Designing a minibinder for a Fusobacterium phage tail terminator family protein

A phenylalanine at the very end of the target chain nestles between two helices and a strand of the starting binder. The target is a phage tail terminator family protein from Fusobacterium, possibly one domain of it, and the minibinder has 66 residues. All structures and outcomes here come from computation, with nothing measured by experiment.

Target sequence: MKWIDIRNALNKIISEKLKVNPYSEDIDNIKKPCFYIDLIGYKKEFNSEHRELKTIDIDVIYYPKTNGKLTNAEILENLENLDNALEIEGRKVLQVLDRFLTLRNTDIKIVDRVGHYVFSLSLYDLYGKTVDYELIKDLKLRF

Starting binder: GRRYEEALDRLLLYVERIGSPNLTPEEAEAAMRRASEELDADPDAVVIIPLRALDGTSRRATVTRN

This is the structural model for those sequences.
Amino acid sequence: MKWIDIRNALNKIISEKLKVNPYSEDIDNIKKPCFYIDLIGYKKEFNSEHRELKTIDIDVIYYPKTNGKLTNAEILENLENLDNALEIEGRKVLQVLDRFLTLRNTDIKIVDRVGHYVFSLSLYDLYGKTVDYELIKDLKLRF
Amino acid sequence: GRRYEEALDRLLLYVERIGSPNLTPEEAEAAMRRASEELDADPDAVVIIPLRALDGTSRRATVTRN
């Protein structure tokens, strides 16, 4: 699973559910209001010889349209809308391709009149194993 | 051992792919450790890890020892 797959999933949520323009690296001219998706960190931890845990730190930055006494309210509303869009049945998850990735350590803040929705994604890298979800309702495990 | 780690790999991938809202990968790992302890105490046991897919369907993992 690649960063571009994660970025595309976030772009889809922001554009389709929130109706706000999403941007990421390589964009020179943004139109406010918008969200900007920034990769801020990457960490690998070996869980076993054939399994690793990847942690990816993301900052989804909100640039407001207004510049006045209502700007912080605009920012908080849009960050709350993003937070709600990243929740399914009480769980913070992002669907990326055929996987549902858990959001962790969510932190919402305003810095210099710009909104920040910061979180980590965790995924296990199992080197391309695949299971057909439509055929398997009872996963048989033996050890 | 190797069989435990292979079974855990399958469970972790399965949980991610069904989008289980009730079981994170960490909770799935903990459930597998508990299943291992139960099977150590009673090798004839059949341990059920109940799961729910994001589409609302019931799923499960059935854990046994030979």

Each variant applies swaps to the current lead, meaning the best binder so far. Swapped residues always belong to the binder, and swaps carry forward only when a variant becomes the lead.

1. Q: Binder Glu5 forms a salt bridge with target Arg51, while Glu27 has no steady contact. Tyr14 lies against target Tyr133, Ile136 and Leu139 and hydrogen-bonds to the Ile136 backbone. What do E5K, Y14A and E27H do? A: Predicted binding is reduced. No reliable bound arrangement emerges. Placing lysine near an arginine and removing an aromatic ring could both contribute.

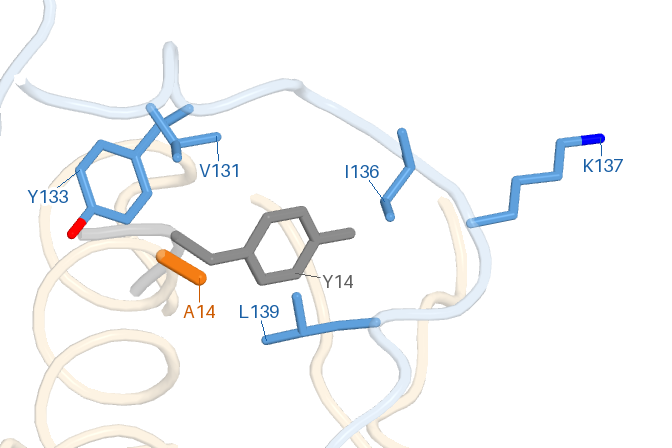
Y14A beside target Tyr133, Ile136 and Leu139, with the old side chain gray, the new one orange and target residues blue. These views use one predicted model apiece and draw its polar contacts as dashes; the discussion ignores those that don't recur across predictions.

2. Q: In the binder's first helix, Tyr4 rests on target Phe143, and Glu5 pairs with target Arg51. How do Y4V and E5H fare? A: They reduce predicted binding, and the binder's placement becomes uncertain. Valine offers less surface than tyrosine and histidine lacks the negative charge, so either loss may matter.

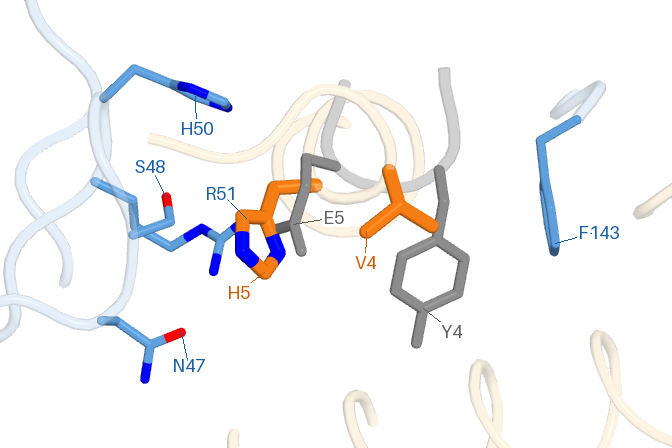
E5H and Y4V, overlaid on the lead's pose, near target His50, Arg51 and Phe143.

3. Q: Y14H changes the ring that meets target Tyr133, Ile136 and Leu139. V63I enlarges a valine in the second strand that touches target Leu141 and Phe143. What follows? A: Predicted binding is essentially unchanged, so the current lead stays. His14 keeps only Leu139, Ile63 keeps the valine's partners, and binder Pro21 gains contact with target Arg91. Both swaps seem tolerated, although their effects could cancel.

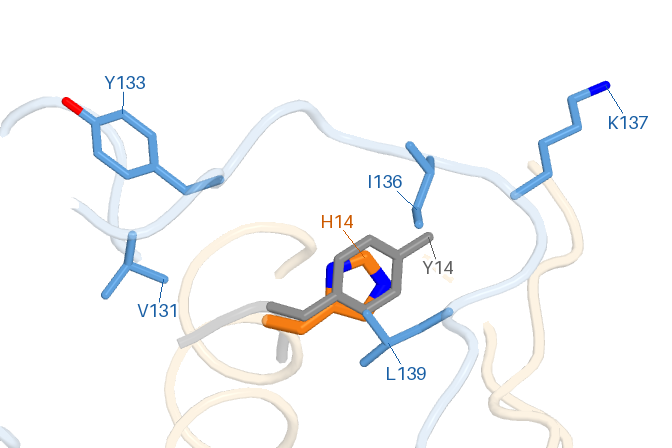
Y14H with target Tyr133, Ile136 and Leu139.

4. Q: Leu13, in the first helix, touches target Arg99 and Val131, while Val63 touches target Leu141 and Phe143. What happens with L13W and V63I? A: Predicted binding is greatly improved, and this variant becomes the current lead. Trp13 lies against target Tyr133, Glu134 and Leu135. Binder Arg10 trades a hydrogen bond for contact with target Tyr133 and Leu139, and Ile63 finds no new partners. The broad indole ring plausibly suits this stretch of the target, though neither swap is tested alone.

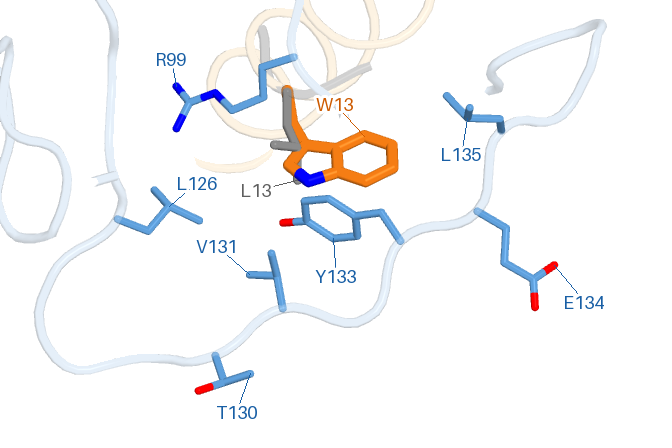
L13W with target Arg99, Val131, Tyr133, Glu134 and Leu135.

5. Q: Binder Arg2 has no steady partner, and Arg10 leans on target Tyr133, Leu139 and Leu141. Glu16 makes a salt bridge with target Arg99 and a backbone hydrogen bond with Phe100. What comes of R2E, R10I and E16M? A: Predicted binding is sharply reduced. Ile10 loses Tyr133, and Met16 keeps the backbone bond and touches target Arg99 and Tyr124, but cannot pair charges. The lost salt bridge and thinner packing are both possible causes.

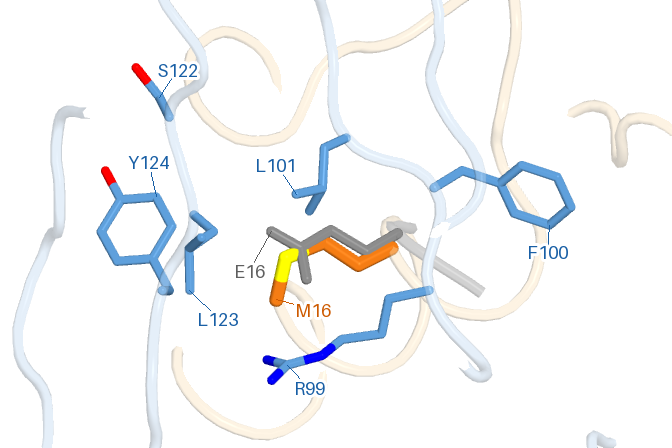
E16M with target Arg99, Phe100 and Tyr124.

6. Q: Glu26, in the second helix, only grazes target Arg104. Leu54, in a loop, sits among target Ile88, Glu89, Arg91 and Phe100. What is the effect of E26T and L54F? A: They leave predicted binding about unchanged and are not kept. Thr26 hydrogen-bonds to Arg104, Phe54 retains only Phe100, and binder Glu16 gains contact with target Leu123 and Tyr124. Gains and losses may balance.

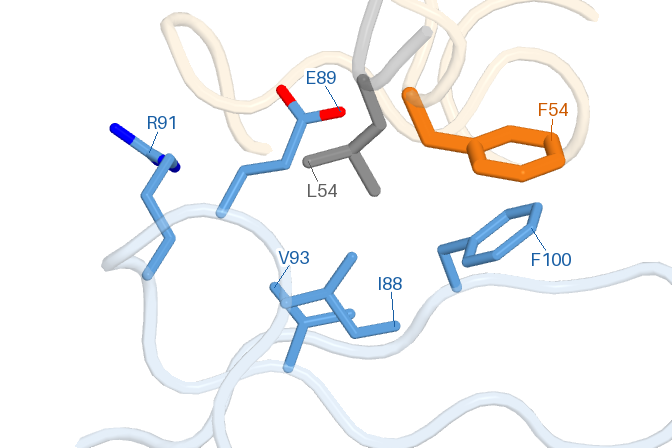
L54F with target Ile88, Glu89, Arg91 and Phe100.

7. Q: Trp13 covers target Tyr133, Glu134 and Leu135, and Ala61, in the second strand, touches target Leu139. How does a variant with W13E and A61V compare? A: Its predicted binding is greatly reduced, with no dependable model of the complex. Glutamate removes a broad packing surface, and branched valine may crowd the place where binder and target strands pair.

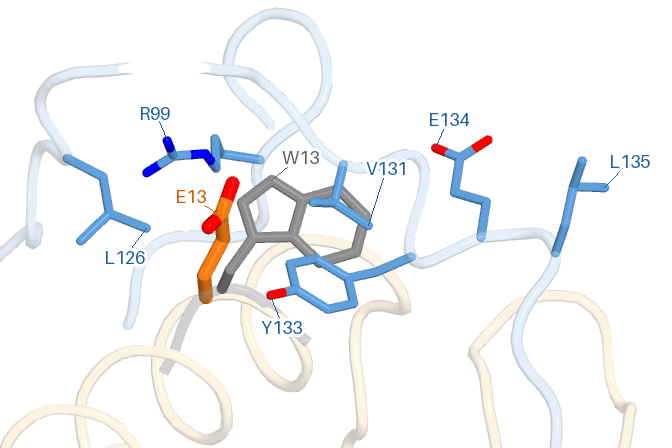
W13E with target Tyr133, Glu134 and Leu135.

8. Q: Tyr14 now contacts target Leu135, Ile136 and Leu139 and bonds to the Ile136 backbone, while Glu26 brushes target Arg104. What do Y14R and E26D bring? A: The pair strongly reduces predicted binding. The new contacts are too uncertain to read. Flexible, charged arginine may be a poor substitute for a ring among nonpolar side chains, but the shorter acid cannot be ruled out.

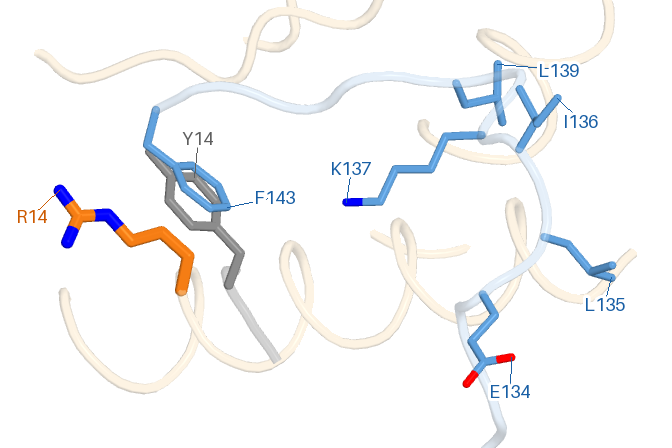
Y14R with target Leu135, Ile136 and Leu139.

9. Q: W13E replaces the ring on target Tyr133, Glu134 and Leu135, and P21A replaces a loop proline resting on target Arg91. What results? A: Predicted binding is reduced. Glu13 touches target Leu126 and hydrogen-bonds to Tyr133 but loses Glu134 and Leu135. Ala21 hardly reaches the target, and binder Arg10 loses target Tyr133 and Leu139. New hydrogen bonds apparently do not repay the lost packing.

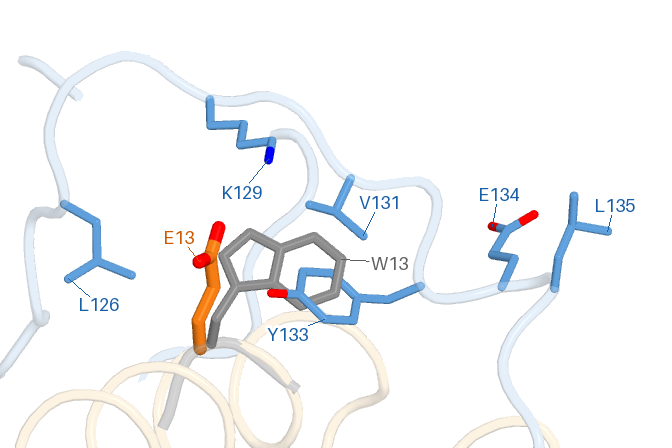
W13E with target Leu126, Tyr133, Glu134 and Leu135.

10. Q: Arg10 touches target Tyr133, Leu139 and Leu141; Tyr14 touches target Leu135, Ile136 and Leu139; and Ile63 touches target Leu141 and Phe143. How do R10E, Y14H and I63V fare? A: Predicted binding is improved, and all three carry forward. Glu10 and Val63 keep their predecessors' partners. His14 hydrogen-bonds to the target backbone at Glu134 and Ile136, as binder Glu16 does at Tyr124. These bonds may help, as might easing repulsion among the binder's arginines, but the contributions cannot be separated.

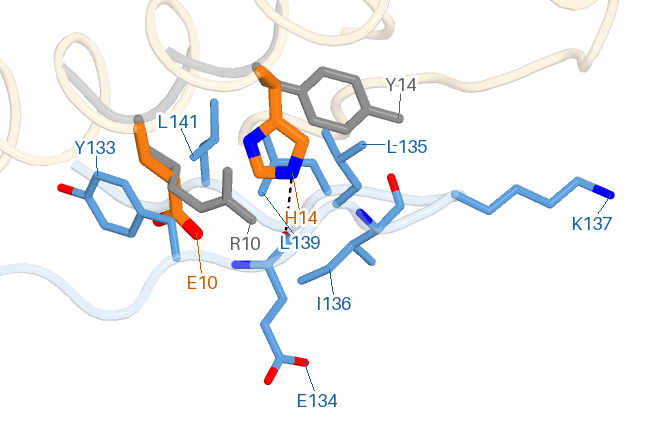
Y14H and R10E with target Tyr133, Glu134, Ile136, Leu139 and Leu141.

11. Q: Loop residue Ser20 has no steady target contact, and Ser36, in the second helix, touches target Phe143. What happens with S20D and S36D? A: Together they improve predicted binding, giving a new lead. The Asp20 backbone hydrogen-bonds to target Arg91, Asp36 stays against Phe143, and binder His14 gives up its bond to target Ile136. The new bond and added negative charge near Arg91 may help, though either swap could be responsible.

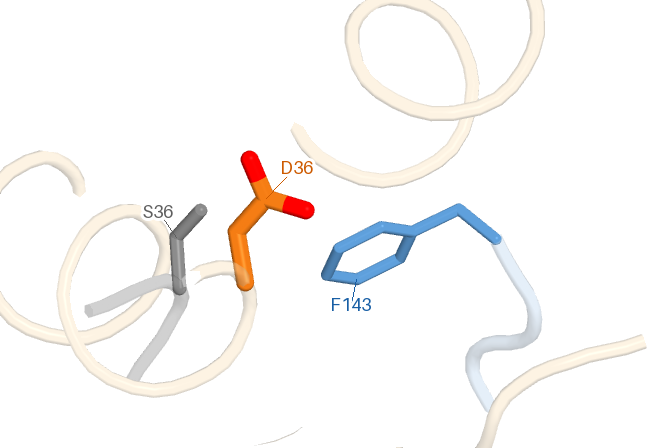
S36D with target Phe143.

12. Q: Trp13 lies on target Tyr133, Glu134 and Leu135. His14 bonds to the target's Glu134 backbone and touches Leu135 and Leu139. What do W13F and H14F do? A: Predicted binding is greatly reduced, and the binder cannot be placed with confidence. Phenylalanine is smaller than tryptophan and lacks histidine's hydrogen-bonding nitrogens, which suggests that simply having aromatic rings at both positions is not enough.

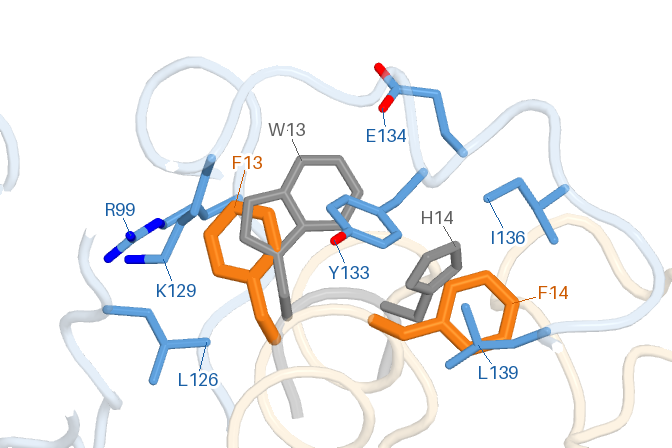
H14F and W13F with target Tyr133, Glu134, Ile136 and Leu139.

13. Q: Arg60, in the second strand, pairs its backbone with target Lys137 and Leu139 and forms a salt bridge with Asp138, close to the positive Lys140. Binder Ala61 touches Leu139. What follows from R60K and A61G? A: The result is a large reduction in predicted binding, without a trustworthy bound structure. Lysine keeps the charge but changes the hydrogen-bonding geometry, while glycine removes a methyl group and may loosen the strand.

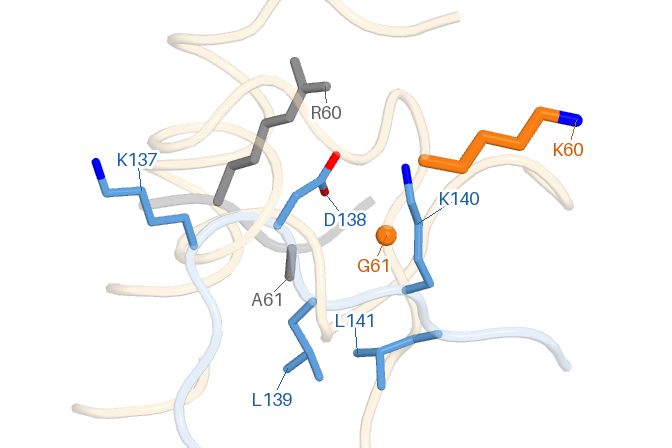
R60K and A61G, overlaid on the lead's pose, near target Lys137, Asp138 and Leu139.

14. Q: Tyr4 rests on target Phe143, and Glu29, in the second helix, skims target Asn47 and Tyr124. What is the effect of Y4R and E29F? A: Predicted binding is reduced. Arg4 still touches Phe143 and Phe29 settles on Tyr124, but binder Ala7 loses Phe143 and binder Asp20 loses its bond to target Arg91. The added aromatic contact may come at the expense of fit elsewhere.

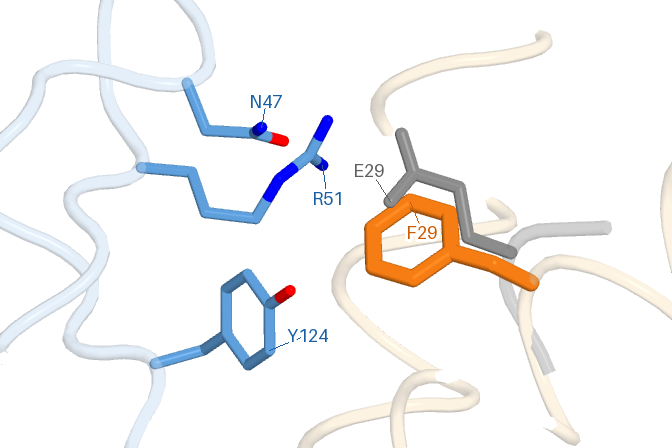
E29F with target Asn47, Arg51 and Tyr124.

15. Q: Glu5 touches target Ser48 and pairs with target Arg51, which binder Leu8 also contacts. Leu54 sits among target Ile88, Glu89, Arg91 and Phe100. How do E5W, L8A and L54Y compare? A: They sharply reduce predicted binding. Trp5 meets target His50 instead, Ala8 scarcely reaches Arg51, and Tyr54 keeps leucine's partners while adding a backbone bond to Arg91. A disrupted hold on Arg51 is one possible cause, even though binder Glu29 now pairs with it.

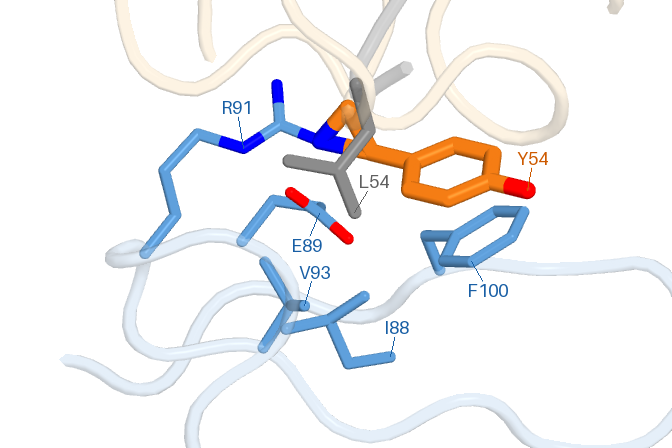
L54Y with target Ile88, Glu89, Arg91 and Phe100.

16. Q: Arg17, in the first helix, forms a salt bridge with target Asp98 and touches Arg99 and Leu135. Leu54 occupies the patch around target Phe100, and loop residue Arg65 touches target Phe143 and bonds to its backbone. What comes of R17K, L54N and R65E? A: Predicted binding is greatly reduced, and no clear binding mode appears. Lysine may pair less well, asparagine is polar for that patch, and glutamate could repel the target's terminal carboxylate.

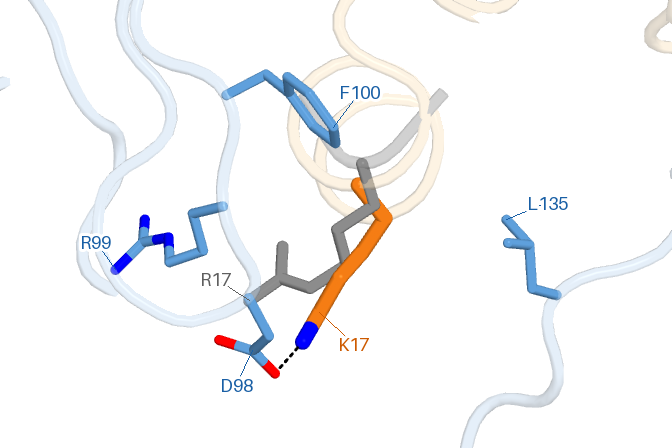
R17K with target Asp98, Arg99, Phe100 and Leu135.

17. Q: Arg60 forms a salt bridge with target Asp138, and Ala61 sits against target Leu139. What happens with R60E and A61M? A: The swaps strongly reduce predicted binding. Glu60 keeps the backbone pairing but puts a negative charge beside Asp138, while Met61 reaches target Leu139 and Leu141. Binder Arg59 and Thr62 lose hydrogen bonds, and Val63 loses Leu141. Repulsion, crowding or both probably disturb the strand.

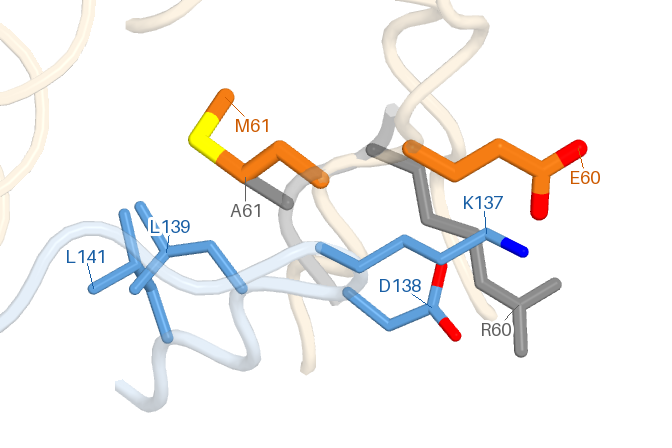
R60E and A61M with target Asp138, Leu139 and Leu141.

18. Q: Arg17 pairs with target Asp98, and Leu54 touches target Ile88, Glu89, Arg91 and Phe100. What do R17E and L54F do? A: Predicted binding is greatly reduced, leaving the contacts unresolved. Reversing the charge beside Asp98 is a plausible cause, since variant 6 tolerates L54F, but that variant has a different lead and companion swap.

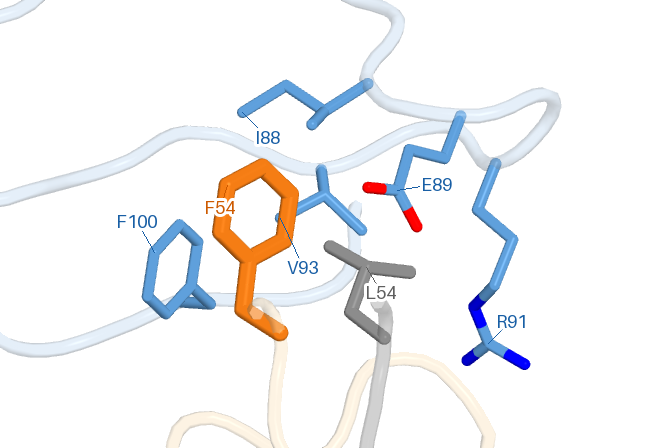
L54F with target Ile88, Arg91, Val93 and Phe100.

The best design is variant 11, whose predicted binding is greatly improved over the start and whose interface is modelled with confidence. It carries R10E, L13W, Y14H, S20D and S36D, with position 63 back at valine.

Final binder: GRRYEEALDELLWHVERIGDPNLTPEEAEAAMRRADEELDADPDAVVIIPLRALDGTSRRATVTRN

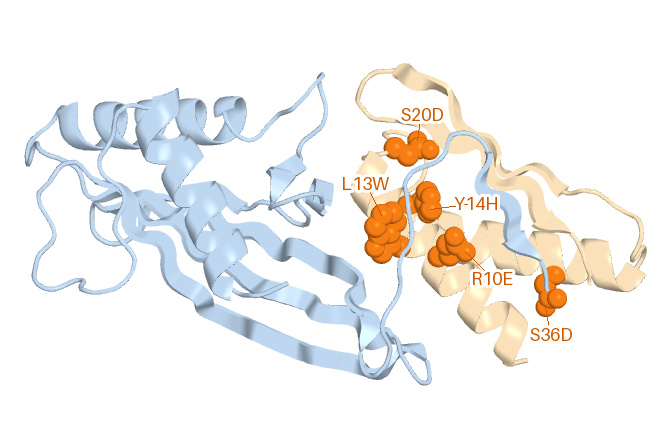
The whole final complex, with the target pale blue, the binder pale orange and side chains that differ from the start as orange spheres.

The predictions favor a binder that grips the target's C-terminal stretch. Binder residues 60 to 64 pair backbones with target Lys137 through Phe143, with Arg60 facing Asp138, a small alanine at 61, and valine or isoleucine at 63. Binder Tyr4, Ala7, Leu11 and Met32 gather around target Leu141 and Phe143. Along the first helix, the favored combination has broad tryptophan at 13, a ring capable of hydrogen bonding at 14 (histidine or tyrosine), and glutamate at 10.

Around this core, the predictions favor complementary charges: binder Glu5 and Asp9 at target Arg51, Glu16 at target Arg99, and Arg17 at target Asp98. Aspartates at 20 and 36 are favored as a pair, and leucine at 54 suits the patch around target Phe100. Because the swaps come in groups, the warnings are inferences: avoid removing or reversing those salt bridges, giving up the rings at 4, 13 and 14, putting phenylalanine at both 13 and 14, or altering Arg60 and Ala61 together.